# Fitting a helical minibinder and its tail to an acetyltransferase

The GCN5-like N-acetyltransferase from Gallaecimonas posed a problem of mixed chemistry: at this site, aromatic and aliphatic side chains lay among charged residues and backbone groups available for hydrogen bonding. An 87-residue minibinder met this surface with two helices and an extended C-terminal tail.

Target sequence: MIRSIDTPQDIEAVLALWQQAGLALTPGQDWDQEIQWVAQQLLPQSQTWLYEQEGIQGFITTEQRQVKALCVSNTARGKGIGKALLAYAQSRCPQLEVQLMTSAQDGHSYFKQQGFHPVRELLDSRTGQFLLHMAPRKAGSYFSY

Starting binder sequence: SDEAIANGLGPLVAKLVREAKKQPKKAYLKFLEEFKAFFEELVKDPGLSSIIRRVIEKIIEFLQEMIEEAETGIPTEQSDSGPMRGN

The predicted pose of the binder on its target:
């Protein structure tokens, strides 16, 4: 059900989900340039896990301690797929952190429910949007600066 | 409106920084320091709305991080993250 990215068809599915999830975020974005960056820069140097059930329904991409993307198909949402992908990635790296737009209130609530807490706000150098950096609330989360 | 200004300011700053980054390191650093100083003076205006003031404060932090990255060569935690829609 969850497996690593492998084939060119897998890559195409990830790029489609990325675009579907990100389309409303950046008006005027050059989507050809974004997809090229994902395919040529991000995916080759990161770890991507797919949720597959009669086709690829979602994915999570991580690099080091950062979740770089978490996308679920619009037609497959509400079925716990994102939670399953996140839990799988966290089992491999419990220190995973996320950054998401501060305007995405549903996302903020979602990650709080997954055990993350806000750390700080910052400006995204790619898009200029405000992001909320969230980190996991592990037992004894005592590092703050 | 104040909301329109607040929403447009971050993307404009990010674009100008990306363009300035194409210049030699010394010119890039000078741009960053001057741009930061501009916002540091602007944020002192008591007539700013709270939403614009908050945006300017975050821009100042961003510019400081870009200066530090340029001086040290150590990448900042500035995001190149994609979409986060797990629900």
């Amino acid at each position: 059900m969850i497996r690593s990215i492998d084939t060119p068809q897998d890559i195409e599915a990830v790029l489609a989900l990325w675009q579907q999830a990100g389309l409303a975020l950046t008006p005027g974005q050059d989507w050809d340039q974004e997809i090229q960056w994902v395919a040529q820069q991000l995916l080759p140097q990161s770890q991507t896990w797919l949720y597959e059930q009669e086709g690829i329904q979602g994915f999570i991409t991580t690099e080091q301690r950062q979740v770089k993307a978490l996308c679920v198909s619009n037609t497959a949402r509400g079925k716990g797929i994102g939670k399953a992908l996140l839990a799988y990635a966290q089992s491999r790296c419990p220190q995973l952190e996320v950054q998401l737009m501060t305007s995405a209130q549903d996302g903020h609530s979602y990650f709080k429910q997954q055990g993350f807490h806000p750390v700080r706000e910052l400006l995204d150098s790619r898009t200029g949007q405000f992001l909320l950096h969230m980190a996991p609330r592990k037992a004894g989360s005592y590092f703050s600066y | 409106s104040d909301e329109a200004i607040a929403n447009g300011l971050g993307p404009l700053v990010a674009k100008l920084v990306r363009e300035a980054k194409k210049q030699p390191k010394k010119a890039y650093l000078k741009f960053l320091e001057e741009f930061k100083a501009f916002f540091e003076e602007l944020v002192k205006d008591p007539g700013l709305s709270s939403i614009i003031r908050r945006v300017i404060e975050k821009i100042i932090e961003f510019l400081q991080e870009m200066i530090e990255e340029a001086e040290t060569g150590i990448p900042t935690e500035q995001s190149d993250s994609g979409p986060m829609r797990g629900n």

All structures and outcomes were computed, with a predicted interface score taking the place of an assay.

In the starting design, which was the first running best, helices 1 and 3 lay against the target segment from Arg120 to Phe130. The tail made backbone hydrogen bonds with target Lys68, Leu70 and Val72.

## Gly82Glu

Gly82Glu was predicted to be harmless, but brought no gain and was not kept. This tail position traded a backbone hydrogen bond with target Lys68 for one with Gln99. As the pose shifted, binder Glu77 gained a salt bridge to target Arg120 while binder Asp80 left target Trp37 and Arg126, changes that may have cancelled out.

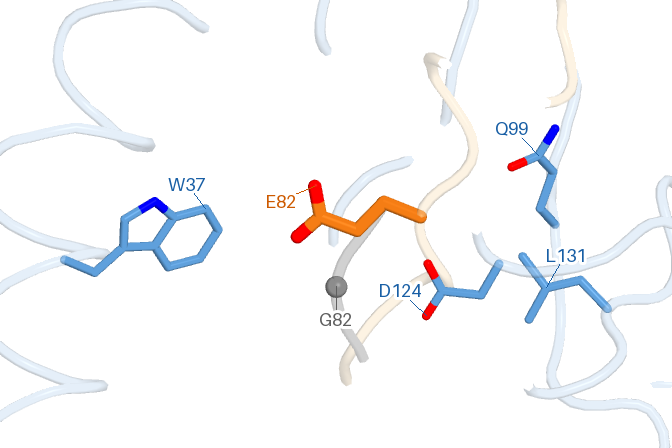
Gly82Glu near target Trp37 and Gln99, with the old binder laid onto the new pose, the old residue gray, the new orange and the target's residues blue. Throughout, dashed lines are the polar contacts of just the one model drawn; only those that persist from model to model count as bonds in the text.

## Gly10Asn/Glu61His

Gly10Asn/Glu61His was far inferior to the running best by the score. Gly10 in helix 1 had grazed target Leu123 and Gly128, and Glu61 in helix 3 had just reached target Glu121. The variant could not be placed reliably, and the pair alone did not show which mutation was responsible.

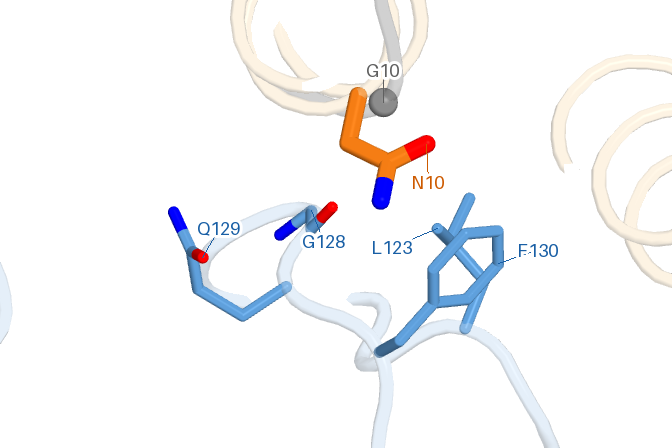
Gly10Asn laid onto the earlier pose, beside target Leu123 and Gly128.

## Phe62Ile

The predicted effect of Phe62Ile was neutral, so phenylalanine stayed. Its ring, on helix 3, had rested on target Leu123 and Ser125, whereas isoleucine met Leu122, Leu123 and Phe130. This patch apparently accepted either hydrophobic shape.

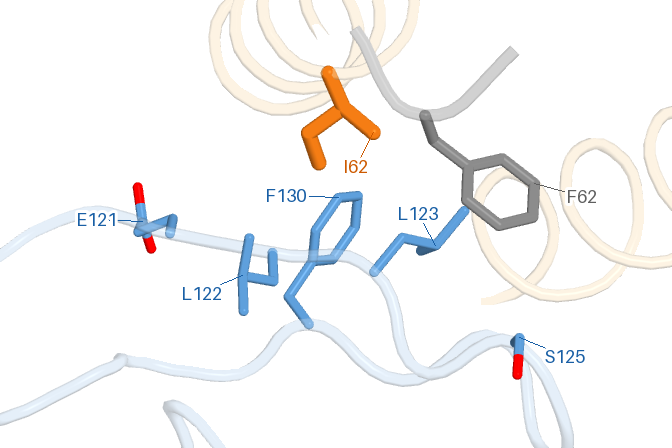
Phe62Ile with target Leu122, Leu123, Ser125 and Phe130.

## Lys58Glu/Asp80Glu

Lys58Glu/Asp80Glu was predicted to be very harmful, leaving no dependable pose. Binder Lys58 had lain against target Glu121 and Phe130, and binder Asp80 against target Trp37 and Arg126. A new carboxylate beside Glu121 could have been repelled, although neither mutation was tested alone.

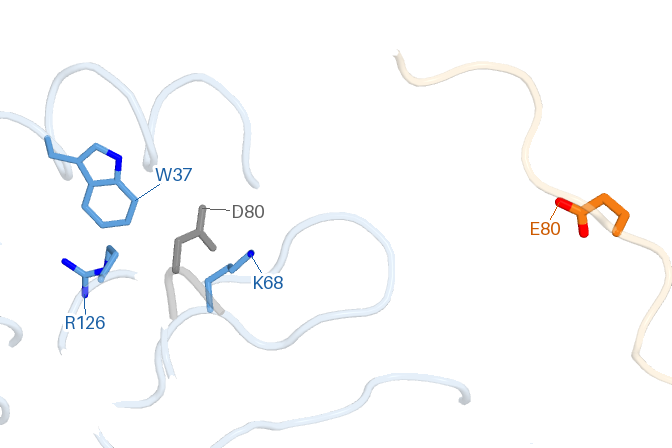
Asp80Glu laid onto the earlier pose, near target Trp37, Lys68 and Arg126.

## Gln78Trp/Gly86His

Gln78Trp/Gly86His came out about level with the running best and was set aside. Like glutamine, tryptophan only brushed the region around target Arg120 and Leu122. Histidine skimmed target Leu70, Leu100 and Gly107, where glycine had offered a backbone hydrogen bond to target Gly82. Neither larger side chain settled firmly, perhaps explaining the lack of gain.

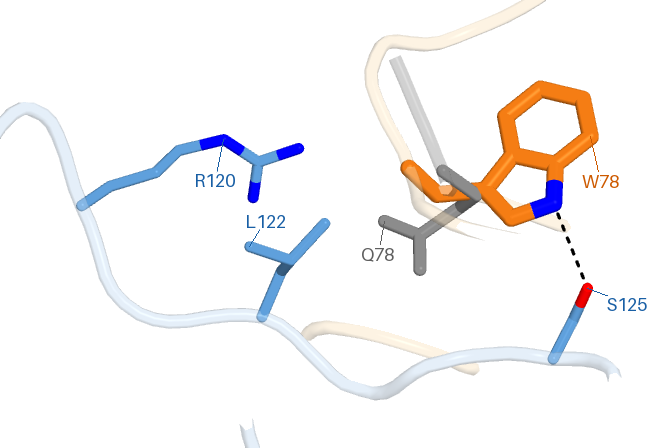
Gln78Trp near target Arg120, Leu122 and Ser125, with the old binder laid onto the new pose.

## Arg54Met/Pro83Glu

For Arg54Met/Pro83Glu, the predicted effect was strongly negative, and no trustworthy complex emerged. Binder Arg54 had formed a salt bridge with target Glu121, while binder Pro83 had nestled against target Trp18, Ala21, Gly22 and Cys71. Losing the ion pair or bringing charge into that largely nonpolar site could each have been costly.

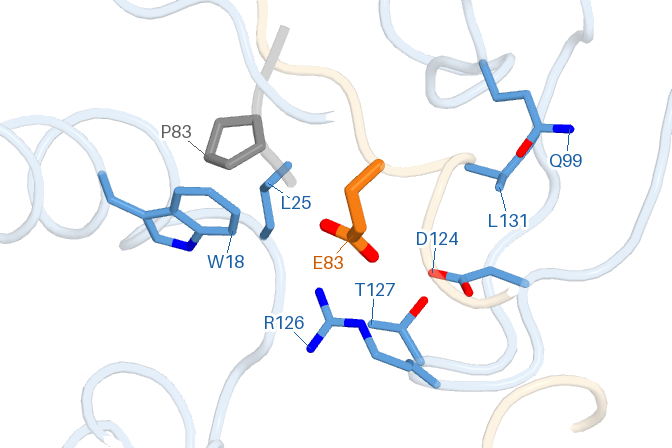
Pro83Glu laid onto the earlier pose, with target Trp18, Leu25 and Asp124.

## Ala14Thr/Glu65Trp

By the score, Ala14Thr/Glu65Trp was inferior. Binder Ala14 had lightly touched the target turn around Thr127 and Gly128, and binder Glu65 had paired with target Arg120. Crowding at the turn and loss of the salt bridge were both plausible causes, but the new pose was too uncertain to tell.

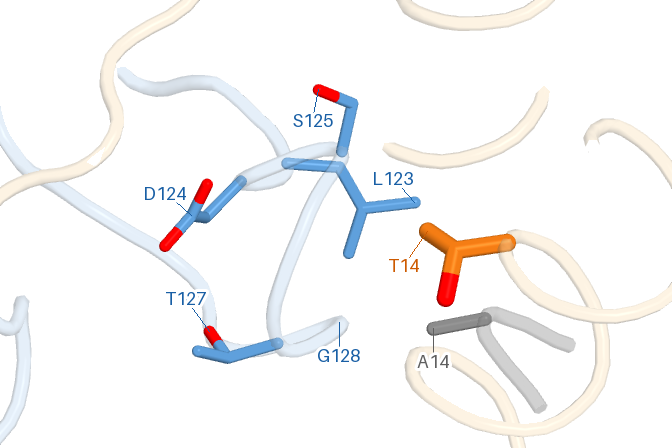
Ala14Thr beside target Asp124, Ser125, Thr127 and Gly128.

## Gly10Gln

Gly10Gln alone was predicted to be severely harmful, and the binder lost its well-defined placement. Glycine probably let helix 1 approach target Leu123 and Gly128 closely, leaving little room for an amide side chain. That reading also fitted the earlier asparagine variant.

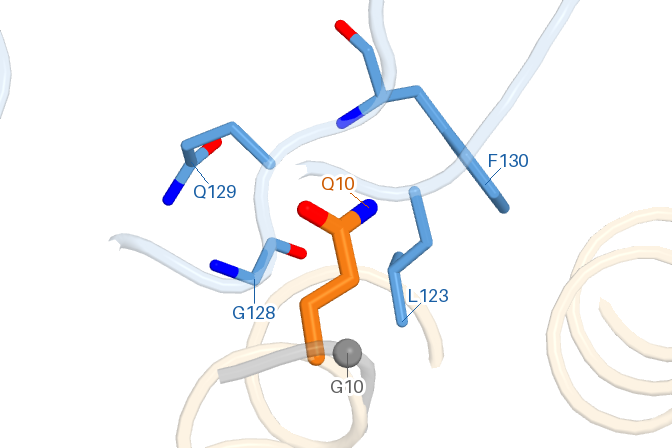
Gly10Gln laid onto the earlier pose, near target Leu123, Gly128 and Phe130.

## Gly86Phe

Gly86Phe was superior by the score and became the running best. The backbone bond to target Gly82 disappeared, but the new ring packed against target Leu70, Gly107, Tyr110 and Phe111. This hydrophobic pocket seemed to suit phenylalanine better than the more polar histidine. The tail also rearranged, bringing binder Arg85 against target Trp18.

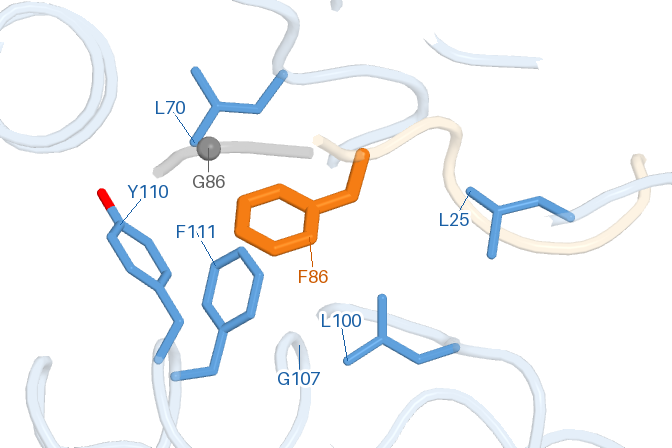
Gly86Phe among target Leu70, Tyr110 and Phe111, with the old binder laid onto the new pose.

## Met84Val/Arg85Phe

Met84Val/Arg85Phe had a negative predicted effect. Binder Met84 had filled a pocket that included target Val67, Val98, Leu100 and Phe111, whereas valine met only target Leu25. At binder position 85, phenylalanine lay on target Ala69 and Leu70 but lacked arginine's hydrogen bonds and its salt bridge to target Glu34. Either mutation might have unseated the tail.

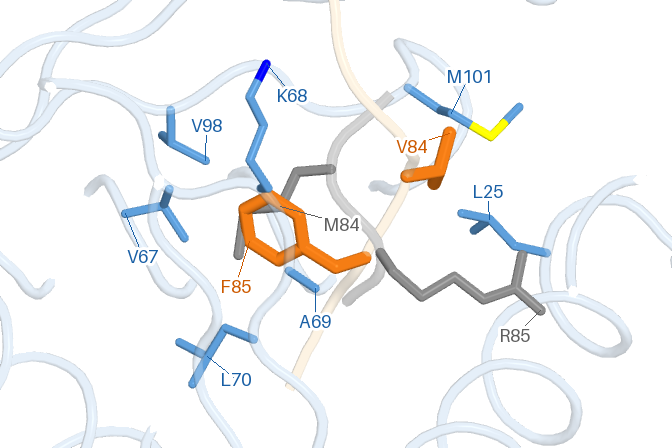
Met84Val/Arg85Phe with target Leu25, Val67, Ala69 and Leu70.

## Glu77Ala

Glu77Ala made little difference to the score and was not carried forward. This binder loop position lost its backbone hydrogen bond to target Arg120 and kept only glancing contact, suggesting that it contributed little.

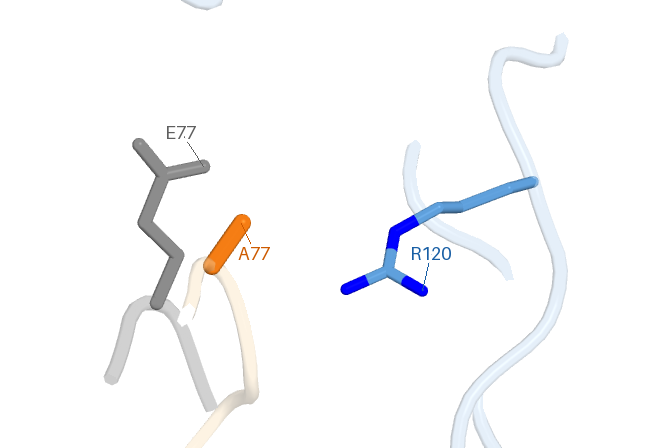
Glu77Ala beside target Arg120.

## Gly10Thr/Met84Ala

Gly10Thr/Met84Ala was predicted to be harmful. Threonine found room against target Leu123 and hydrogen-bonded to the Gly128 backbone. Alanine preserved the backbone bond with target Gln99 but, of methionine's packing partners, retained only Lys68. The emptied pocket was a likely cause, though a cost from threonine could not be excluded.

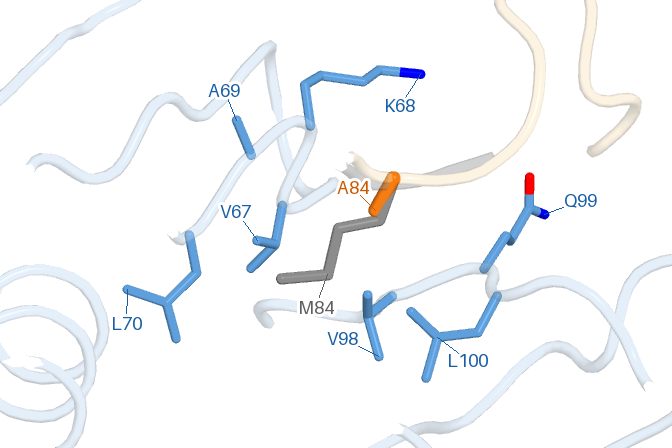
Met84Ala with target Val67, Lys68, Gln99 and Leu100.

## Val55Ala/Asp80Asn

Val55Ala/Asp80Asn was predicted to be helpful, and both mutations joined Gly86Phe in the running best. The smaller alanine in helix 3 still touched target Phe130, and the uncharged asparagine kept aspartate's backbone hydrogen bond to target Asp124. These unchanged contacts did not explain the gain.

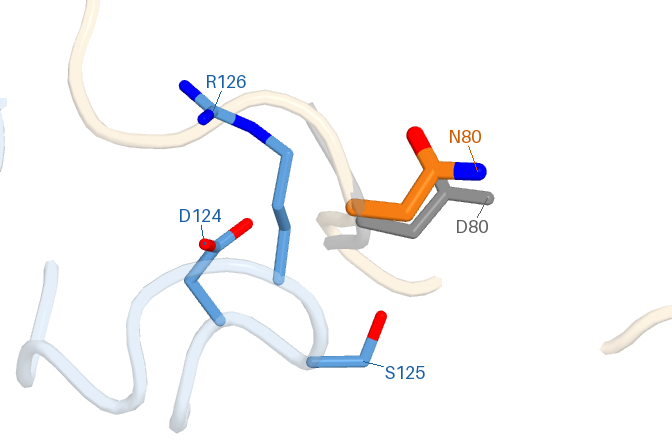
Asp80Asn near target Asp124, Ser125 and Arg126.

## Lys58Val/Arg85Leu

The predicted effect of Lys58Val/Arg85Leu was strongly positive, making this variant the running best. Valine retained lysine's contacts with target Glu121 and Phe130 and added Leu122. Leucine gave up arginine's side-chain hydrogen bonds but stayed against target Trp18, Ala21 and Ala69, with backbone pairing to Lys68 and Leu70 intact.

Elsewhere, binder Val13 reached target Leu123, and binder Asn87 bonded to target Val72 and Arg77. Aliphatic groups cost less to remove from water than charged ones, which may have helped, but the credit could not be divided between the mutations.

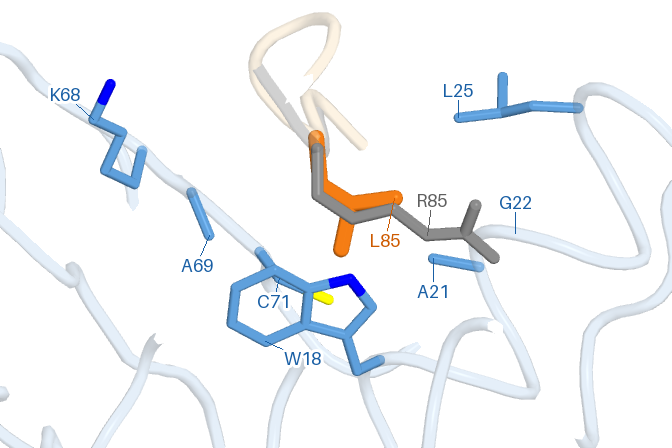
Arg85Leu among target Trp18, Ala21, Lys68 and Ala69.

## Val13Lys

Val13Lys proved far inferior by the score. Valine in helix 1 had leaned on target Leu123, whereas lysine held no lasting target contact. A charged side chain probably disrupted this nonpolar junction.

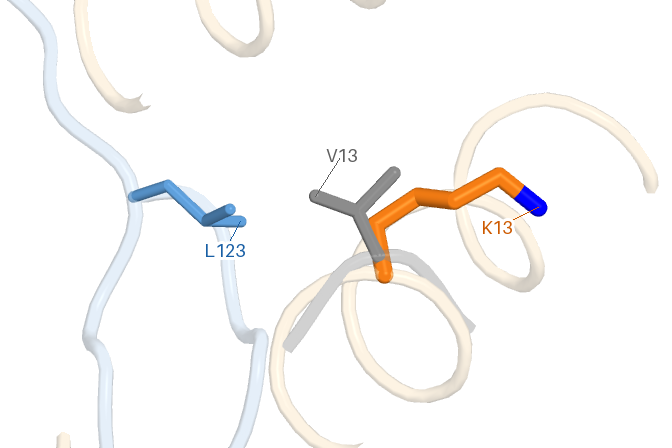
Val13Lys beside target Leu123.

## Asn80Arg/Met84Val

With Asn80Arg/Met84Val, the predicted effect was negative. Arginine lost asparagine's backbone bond to target Asp124 and only skirted target Gln64, Gln66 and Lys68. Valine stayed in methionine's pocket but fell short of target Leu70 and Phe111. Both losses may have mattered.

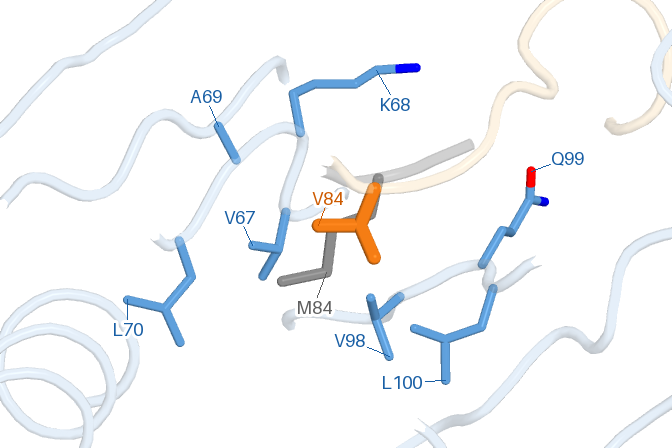
Met84Val with target Val67, Leu70, Val98 and Leu100.

## Lys26Glu/Met84Val

Lys26Glu/Met84Val was inferior to the running best by the score. Binder position 26, in helix 2, had no stable target contact before or after, while valine again missed target Leu70 and Phe111. This pointed toward the shortened side chain, although an indirect effect of the charge reversal remained possible.

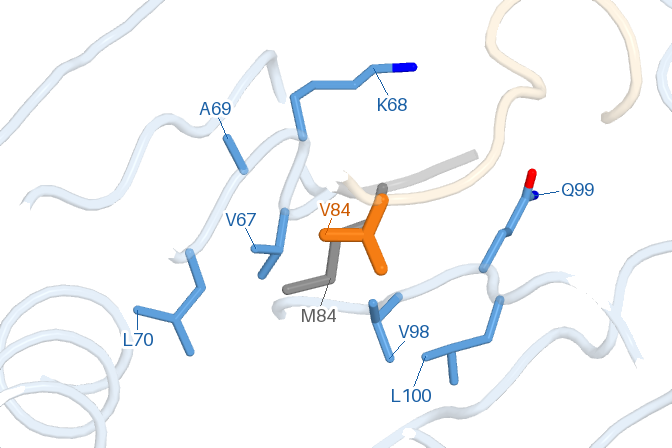
Met84Val beside target Lys68, Ala69, Leu70 and Gln99.

## The overall best and the target's preferences

The overall best carried Val55Ala/Lys58Val/Asp80Asn/Arg85Leu/Gly86Phe. It was far superior to the start by the score, and its interface was predicted with confidence.

Final binder sequence: SDEAIANGLGPLVAKLVREAKKQPKKAYLKFLEEFKAFFEELVKDPGLSSIIRRAIEVIIEFLQEMIEEAETGIPTEQSNSGPMLFN

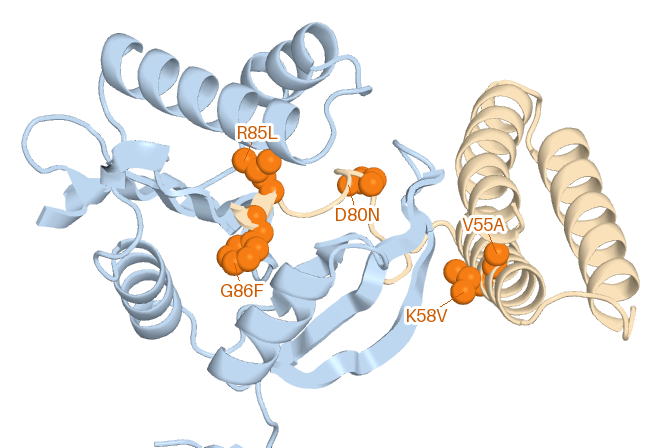
The whole final complex, with the target pale blue, the binder pale orange and side chains that differ from the start as orange spheres.

The predictions favored a tail that paired its backbone with target Lys68, Leu70, Val72 and Gln99 while presenting hydrophobic side chains. On the binder, that meant a long, flexible methionine at 84, an aliphatic leucine at 85 and a phenylalanine ring at 86, of which only the last was tested alone. On the helices, they favored nonpolar residues at 13, 55, 58 and 62 against target Leu122, Leu123 and Phe130, with phenylalanine or isoleucine serving at 62. Binder Arg54 and Glu65 bordered this patch with salt bridges to target Glu121 and Arg120.

The clearest things to avoid in the binder were glutamine in place of Gly10 and lysine at 13. On the weaker evidence of paired mutations, the predictions also disfavored asparagine at 10, shortening Met84, placing glutamate at 58 or 83, and replacing the salt-bridging residues.